# Tuning an antibody Fv against a Bacillaceae glutaredoxin family protein

The target was a glutaredoxin family protein from Bacillaceae: MKKTLTLYGHDGCSFCVKAKGWLKENSIHYTMKDTTDEKNHQEFRQYNSPGVPLLVIKEQETQKEETIIGFTPERYTKALK

The starting binder was an antibody Fv with a heavy chain (HC) and a light chain (LC): VH: QVQLVQSGAEVKKPGSSVKVSCKASGGSISNFAVSWVRQAPGQGLEWMGWIIPKYNMANYAQKFQGRVIITADESSNTAYMELNSLKSEDTAVYYCAKNPPPEEIDGFMIYPTILDIWGQGTMVTVSS VL: DIVLTQTPLSLPVSLGDQASISCRSSQSLLTSLGITPVHWYLQKPGQSPKLLIYKVSNRDSGVPDRFSGSGSGTDFTLKISRVEAEDLGVYFCSQQASVNSLTFGAGTKLELK

In silico complex, binder last:
């Protein structure tokens, strides 16, 4: 099953930086959407997230989405590995 | 310490726009967020939205989406709220208020809406 | 959407009385994450609102200790142990549900009998 990952956040958020680093270190492909950009921020708002980072995991065939609020190594490992 | 001083009262006609300014002193608006709240005569408080000037990120209450634009100018240390297509029910006192910086909790950054310092208010009257 | 129900809407008192104001809300996602996004403001006649209590029970700087906040879940209370004349005005509770959602209660007018 093919999945696409989108990470909403910005570089002023330490957990966003850690999430990016973890994804890179684990060779996981993702699209970064910086929430300081107005278009990305409008997309981010539709998820009604309490904050950043927000990881959106979209299954391509079904279009189902799963969201992971916040970053910890444990959360991302459970969701992606 | 931080003080917020707003522009003066305005009288507007239906269909026009108003832009209210909120100048900060005693601190840089780059260090906090600014919310806008209105209060119709004899009524309660209604949050309109906010901006984080450092990241140029604005959020709006659903009721005002499409009619309100919140901006900031870091060089003048001033935030702005513009409300378009005014109606008589937009007659209110408009307040700016300071939010604290974002908090980091349990793997995420949250943007609290605690309004710890308020401006003096700007009366906007919409009448034909 | 969070609905805040604030009671009573009017609270007539004598100076020196104890006063209690209630704020009831639906539980938010923020509460389930251990965040307590309930705050209290006082608006005195002719003035802007001022922060009184933040995060349920924390007094803002300069707020007298006769003010106390408490509560959890969906039920929150502001108490004034001995009402003074400077305490008269309208009290608002607020709750944040998300980055795009802040709700105020309708207000409680604390006024002399």
């Amino acid at each position: 099953m093919k999945k696409t990952l989108t990470l909403y956040g910005h570089d002023g958020c330490s957990f966003c930086v850690k999430a990016k680093g973890w994804l890179k270190e684990n060779s996981i492909h993702y699209t970064m959407k910086d929430t300081t950009d107005e278009k990305n921020h409008q997309e981010f708002r539709q998820y009604n997230s309490p904050g950043v980072p927000l990881l959106v995991i979209k299954e391509q065939e079904t279009q189902k989405e799963e969201t992971i609020i916040g970053f910890t190594p444990e959360r991302y490992t459970k969701a992606l590995k | 310490q931080v003080q917020l001083v707003q522009s003066g009262a305005e009288v507007k006609k239906p269909g026009s726009s108003v832009k209210v300014s909120c100048k900060a002193s005693g601190g840089s608006i780059s260090n906090f967020a600014v919310s806008w709240v209105r209060q119709a005569p004899g009524q309660g408080l209604e949050w309109m939205g906010w901006i984080i000037p450092k990241y140029n990120m604005a959020n709006y209450a659903q009721k005002f989406q499409g009619r309100v634009i919140i901006t900031a100018d870091e060089s003048s240390n001033t935030a702005y709220m513009e409300l378009n297509s005014l109606k008589s029910e937009d007659t209110a006192v408009y307040y700016c208020a300071k939010n604290p910086p974002p908090e980091e909790i349990d793997g995420f950054m949250i943007y609290p809406t605690i309004l710890d310092i308020w401006g003096q208010g700007t009366m906007v009257t919409v009448s034909s | 959407d969070i609905v805040l129900t604030q009671t009573p809407l009017s609270l007539p008192v004598s100076l020196g009385d104890q006063a209690s104001i209630s704020c009831r809300s639906s539980q938010s996602l923020l509460t389930s994450l251990g965040i307590t996004p309930v705050h209290w403001y006082l608006q005195k006649p002719g003035q802007s609102p001022k922060l009184l209590i933040y995060k349920v029970s924390n007094r803002d700087s300069g707020v007298p200790d006769r003010f106390s906040g408490s509560g959890s879940g969906t039920d929150f209370t502001l108490k004034i142990s001995r009402v003074e004349a400077e305490d008269l005005g309208v009290y608002f509770c607020s709750q944040q549900a998300s980055v795009n959602s802040l709700t105020f209660g309708a207000g409680t007018k604390l006024e002399l009998k």

Numbering runs sequentially along each chain rather than by an antibody scheme. Binder residues are marked HC or LC, and unmarked residues are the target's. All structures and binding outcomes here were computational predictions, and none was measured.

The site combined target loops, including His10, Gly12, Cys13, Asn48 to Pro53, Gly70 and Phe71, with strand residue Ile69 and helical residues such as Ser14, Phe15, His41 and Arg75. The starting Fv engaged it mainly through CDR-H2 and CDR-H3.

## 1. HC 57 and 59

With serine in place of HC Met57 and glutamate in place of HC Asn59, the mutant greatly underperformed the starting design in silico. In CDR-H2, the methionine had rested against His41 and the asparagine had hydrogen-bonded to it. No reliable binding geometry emerged, perhaps because both contacts to that histidine were disturbed at once.

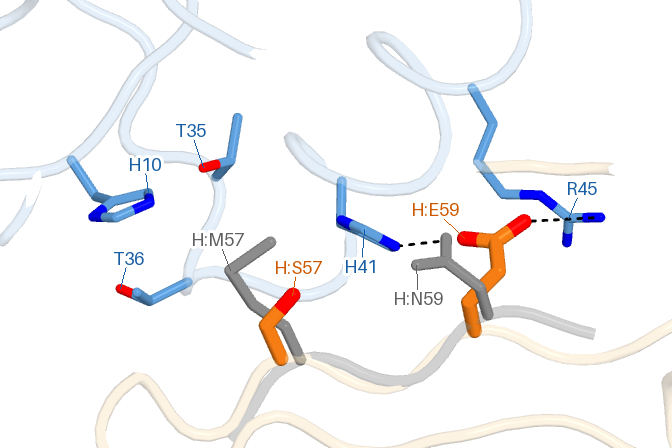
Serine in place of HC Met57 and glutamate in place of HC Asn59 near target His41 and Arg45, with old side chains gray, new ones orange and target residues blue. In every panel, a dashed line is a polar contact in that particular model; a bond that most other predictions lack is treated as absent in the text.

## 2. HC 107 and 111

Aspartate in place of HC Gly107 and asparagine in place of HC Tyr111 were computed to be highly unfavorable. In CDR-H3, the glycine had shared a backbone hydrogen bond with Phe71, while the tyrosine only grazed His10 and Pro50. The mutant could not be placed convincingly. Small polar side chains may have suited these partly nonpolar surroundings poorly.

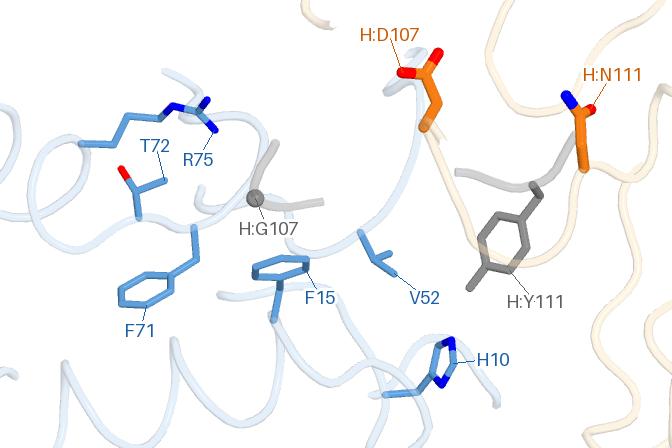
Aspartate in place of HC Gly107 and asparagine in place of HC Tyr111, overlaid on the earlier pose near target His10 and Phe71.

## 3. HC 55, 106 and 111

This mutant had arginine in place of HC Tyr55, tyrosine in place of HC Asp106 and tryptophan in place of HC Tyr111. It underperformed badly in silico and had no dependable docked model. The substitutions removed a ring lying against His10 and Thr36, eliminated the aspartate's salt bridge to Arg75 and enlarged HC 111. Any of these could have contributed.

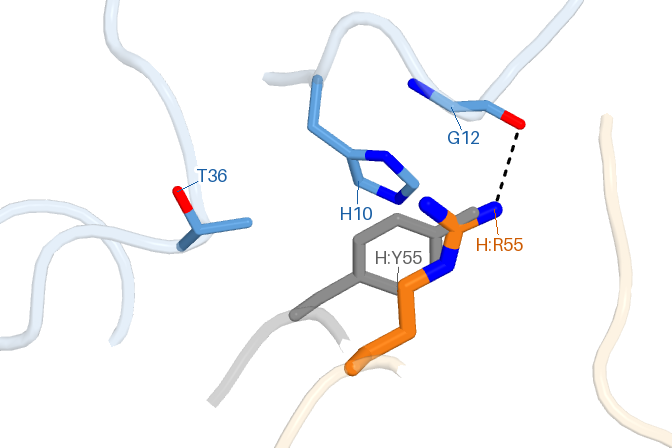
Arginine in place of HC Tyr55, near target His10, Gly12 and Thr36.

## 4. HC 107 and LC 32

Tyrosine in place of HC Gly107, with glutamate in place of LC Ser32, outperformed the starting design in silico and became the running best. The tyrosine kept the backbone bond to Phe71 and spread over Ile69, Gly70, Thr72 and Arg75, while HC Tyr111 settled against Phe44. LC 32 made no persistent contact before or after, so added heavy-chain packing was the likelier explanation.

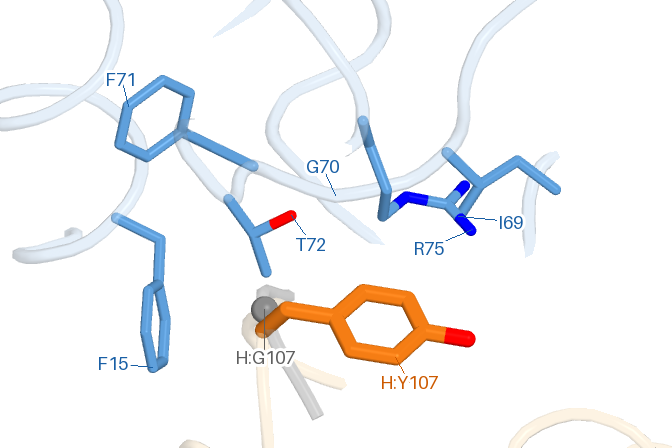
Tyrosine in place of HC Gly107, near target Ile69, Phe71 and Arg75.

## 5. HC 107 and 108, LC 98

Leucine in place of HC Tyr107, tyrosine in place of HC Phe108 and leucine in place of LC Ser98 were computed to be very unfavorable. The phenylalanine had lain against Pro50 and Ile69, a nonpolar patch where a hydroxyl might be costly, and the serine against Asn48. Without a trustworthy model of the complex, the cause remained open.

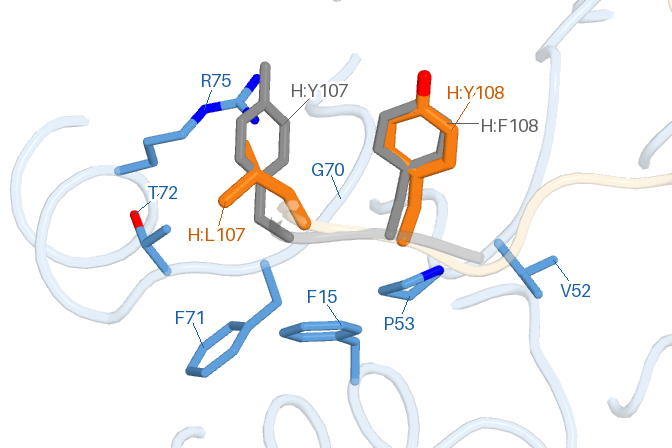
Leucine in place of HC Tyr107 and tyrosine in place of HC Phe108, near target Gly70, Phe71 and Arg75.

## 6. HC 110 and LC 97

With leucine in place of HC Ile110 and glutamine in place of LC Ala97, the mutant underperformed the running best by a wide margin in silico. The isoleucine had only brushed Pro50 and Gly51, and the alanine had no lasting contact. Such sparse contacts did not explain why the predicted binding geometry became uncertain.

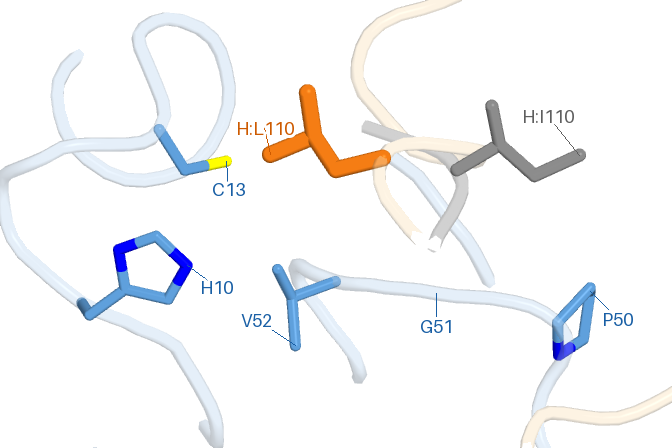
Leucine in place of HC Ile110, near target Pro50 and Gly51.

## 7. HC 59 and LC 98

Arginine in place of HC Asn59 and tyrosine in place of LC Ser98 were computed to be unfavorable. The long arginine hydrogen-bonded to His41 and the backbone of Thr35 and Thr36, while the tyrosine retained contact with Asn48. However, HC Met57 lost Thr35, HC Ala58 lost its bond to His41 and HC Tyr111 left Phe44. The new bonds apparently failed to repay those losses.

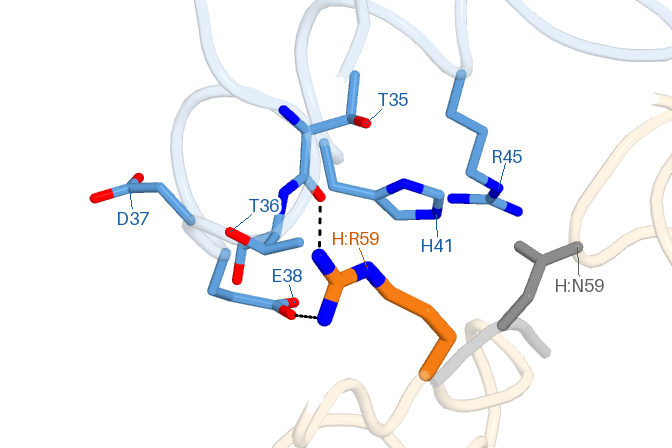
Arginine in place of HC Asn59, near target Thr35, Thr36 and His41.

## 8. HC 55, 104 and 111

Carrying lysine in place of HC Tyr55, isoleucine in place of HC Glu104 and threonine in place of HC Tyr111, this mutant underperformed severely in silico. No credible complex was obtained. Isoleucine could not reproduce the glutamate's hydrogen bonds to Ser14, and two packing rings were gone, one from His10, Gly12 and Thr36 and the other from Phe44 and Gly51.

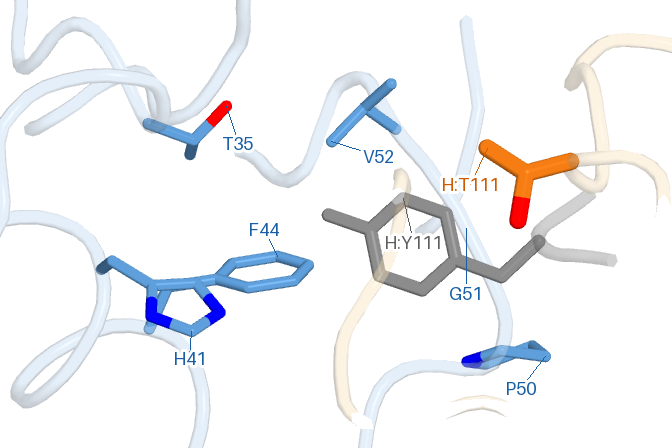
Threonine in place of HC Tyr111, near target Phe44, Pro50 and Gly51.

## 9. HC 106 and 108

Tyrosine in place of both HC Asp106 and HC Phe108 was computed to be unfavorable. HC 106 still only skimmed Phe15, and HC 108 still met Pro50 and Ile69. A few contacts even appeared elsewhere, so the contacts offered no clear explanation. One possibility was the cost of holding a hydroxyl against nonpolar surface.

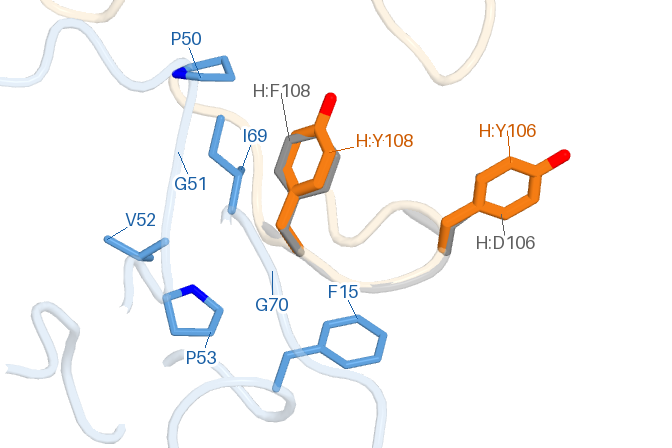
Tyrosine in place of HC Asp106 and HC Phe108, near target Phe15, Pro50 and Ile69.

## 10. HC 55 and 59, LC 99

Glutamate in place of HC Tyr55, methionine in place of HC Asn59 and isoleucine in place of LC Val99 underperformed in silico. The binding geometry was uncertain. The asparagine had made only glancing contacts, and the valine had bonded to Ser49 through its backbone. Trading the ring on His10, Gly12 and Thr36 for a charge was therefore a plausible cause.

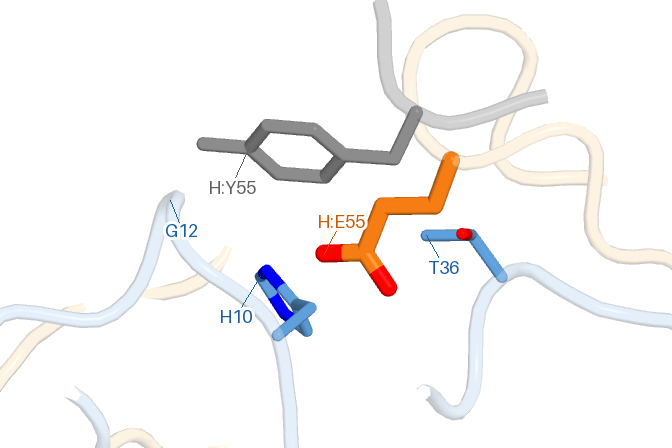
Glutamate in place of HC Tyr55, near target His10, Gly12 and Thr36.

## 11. HC 107, LC 30 and 96

Isoleucine in place of HC Tyr107, valine in place of LC Leu30 and phenylalanine in place of LC Gln96 were computed to be about neutral, and were not kept. Isoleucine lost Ile69 but preserved the other packing and the Phe71 backbone bond, suggesting that a ring was dispensable here. The shorter valine no longer reached Pro50, and LC 96 still had no stable contact.

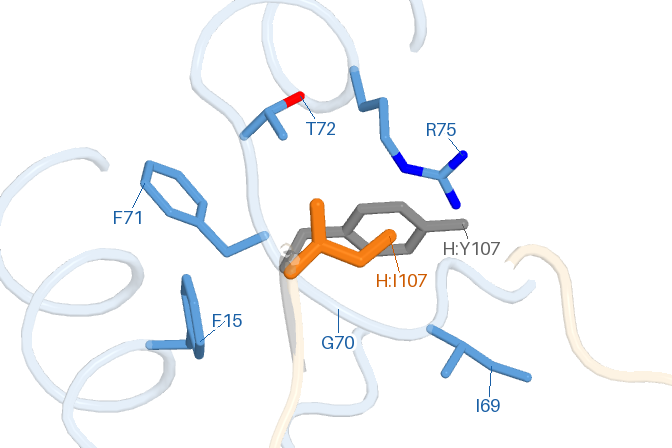
Isoleucine in place of HC Tyr107, near target Gly70, Thr72 and Arg75.

## 12. HC 107 and 108, LC 97

With glycine in place of HC Tyr107, isoleucine in place of HC Phe108 and glutamine in place of LC Ala97, the mutant greatly outperformed the running best in silico and replaced it. Glycine gave up the ring's packing but kept the Phe71 bond. Isoleucine met Gly51 and Ile69, whereas phenylalanine had met Pro50 and Ile69. The glutamine made no persistent contact.

New hydrogen bonds linked HC Tyr55 to Gly12, HC Tyr60 to Arg45 and HC Asp106 to Arg75. A slimmer CDR-H3 may have let the Fv seat better, though no substitution was tested alone.

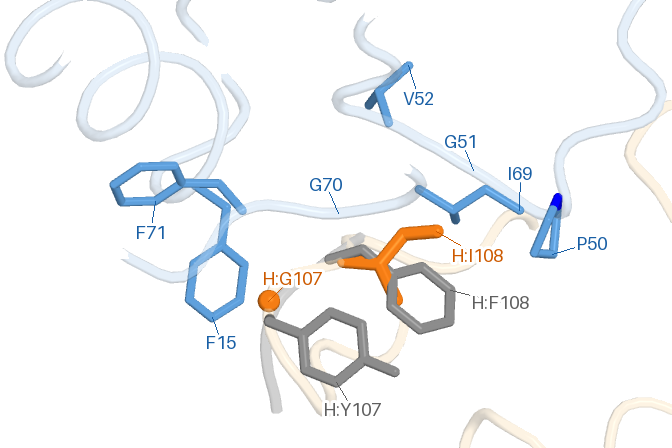
Glycine in place of HC Tyr107 and isoleucine in place of HC Phe108, near target Gly51, Ile69 and Phe71.

## 13. HC 57, 107 and 109

Glutamine in place of HC Met57, tryptophan in place of HC Gly107 and asparagine in place of HC Met109 were computed to be strongly unfavorable. The mutant lacked a reliable docked model. Polar amides replaced methionines that had packed against Thr35 (HC 57) and against His10 and Cys13 (HC 109), which probably hurt. Tryptophan may also have been too bulky.

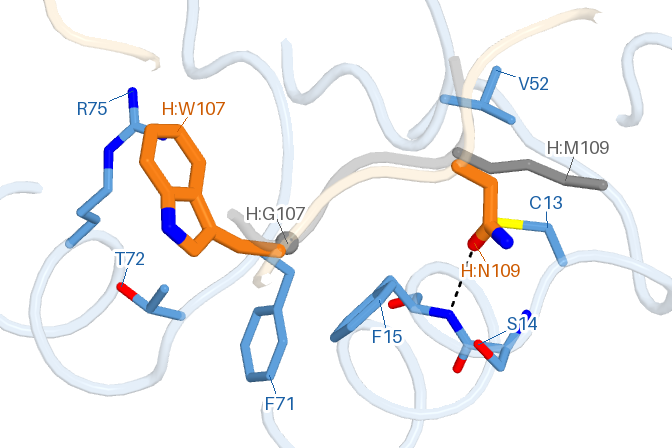
Tryptophan in place of HC Gly107 and asparagine in place of HC Met109, near target Cys13, Val52 and Phe71.

## 14. HC 106 and 110

Asparagine in place of HC Asp106, with leucine in place of HC Ile110, outperformed the running best in silico and was carried forward. Asparagine exchanged the Arg75 salt bridge for a neutral hydrogen bond and kept the backbone bond. Leucine packed against Pro50, which isoleucine had only grazed, perhaps because its branch sits farther from the backbone. This leucine and LC Gln97 had fared badly together in mutant 6, so their effects seemed to depend on neighboring residues.

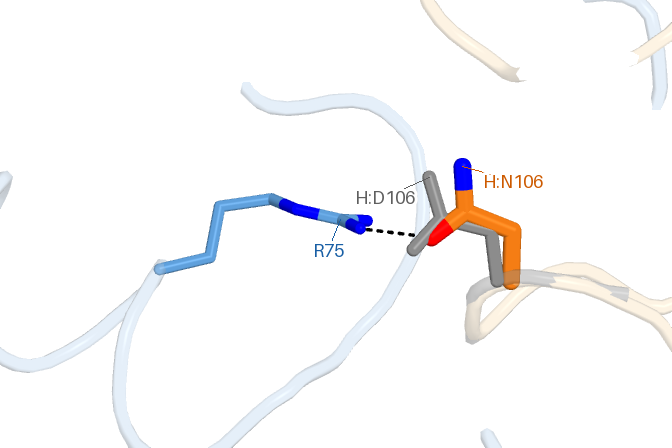
Asparagine in place of HC Asp106, near target Arg75.

## 15. HC 109, LC 31 and 38

Leucine in place of each of HC Met109, LC Thr31 and LC Val38 was computed to be unfavorable. HC Leu109 kept Cys13 and the Val52 backbone bond, but packed against Val52 instead of His10. LC Leu31 reached Pro50, while LC 38 had no lasting contact. Elsewhere, the side-chain bonds from HC Asn106 to Arg75 and from HC Tyr111 to His41 disappeared.

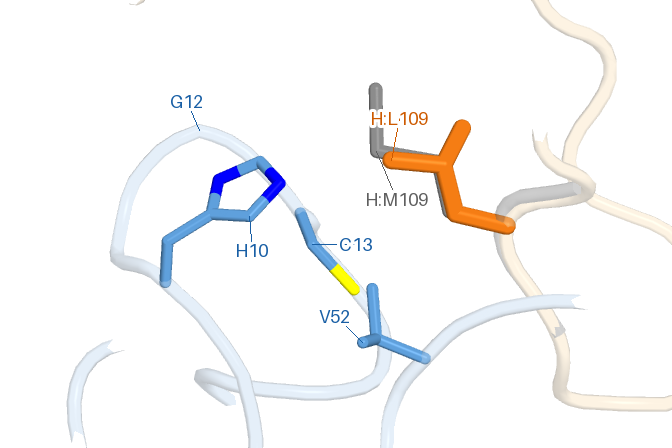
Leucine in place of HC Met109, near target His10, Cys13 and Val52.

## 16. HC 52 and 109, LC 31

A mutant with leucine in place of HC Ile52, HC Met109 and LC Thr31 underperformed in silico. Only HC 109 touched the target consistently, and it again lost His10, while HC Tyr111 again lost its His41 bond. The repetition suggested that methionine's longer, unbranched chain fitted better, although both mutants also shared LC Leu31.

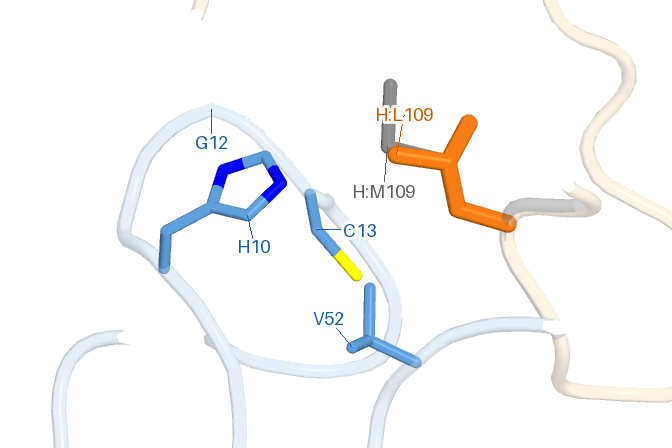
Leucine in place of HC Met109, beside target His10, Gly12, Cys13 and Val52.

## The resulting design

Mutant 14 was the best overall and far outperformed the start in silico, with a confidently predicted interface. It differed from the start by HC Asn106, HC Ile108, HC Leu110, LC Glu32 and LC Gln97.

Its sequence was: VH: QVQLVQSGAEVKKPGSSVKVSCKASGGSISNFAVSWVRQAPGQGLEWMGWIIPKYNMANYAQKFQGRVIITADESSNTAYMELNSLKSEDTAVYYCAKNPPPEEINGIMLYPTILDIWGQGTMVTVSS VL: DIVLTQTPLSLPVSLGDQASISCRSSQSLLTELGITPVHWYLQKPGQSPKLLIYKVSNRDSGVPDRFSGSGSGTDFTLKISRVEAEDLGVYFCSQQQSVNSLTFGAGTKLELK

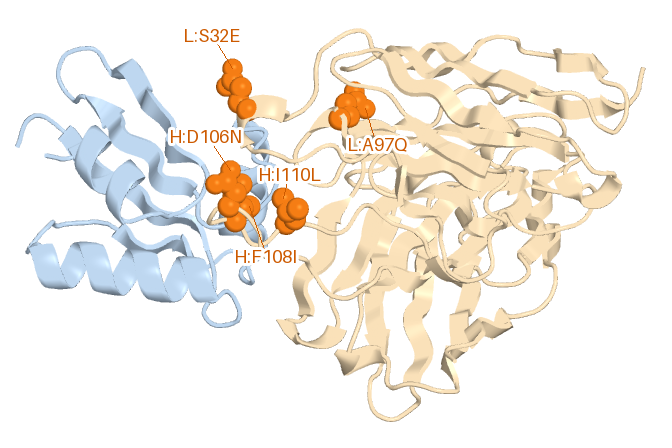
The whole final complex, with the target pale blue, the binder pale orange and side chains that differ from the start as orange spheres.

## What this target wanted from a binder

The predictions favored a CDR-H3 anchored by backbone hydrogen bonds from HC 107 to Phe71, HC 109 to Val52 and HC 111 to Pro50. Between these anchors they favored compact or flexible nonpolar residues: HC Gly107 beside HC Ile108 on Gly51 and Ile69, HC Met109 on His10 and Cys13, and HC Leu110 on Pro50. Polar side chains suited the flanks, with HC Glu104 bonding to Ser14 and HC Asn106 to Arg75, where a salt bridge appeared unnecessary.

They also favored keeping HC Tyr55 against His10 and Gly12, HC Tyr111 against His41 and Phe44, and HC Met57 and HC Asn59 near Thr35 and His41. LC Leu30, LC Ser98 and LC Val99 supplied supporting packing.

The predictions disfavored mutants with a charge at HC 55, tyrosine at HC 106 or 108, or any tested replacement of HC Met109 or HC Tyr111. Because substitutions always came in groups, these preferences remained inferences about combinations.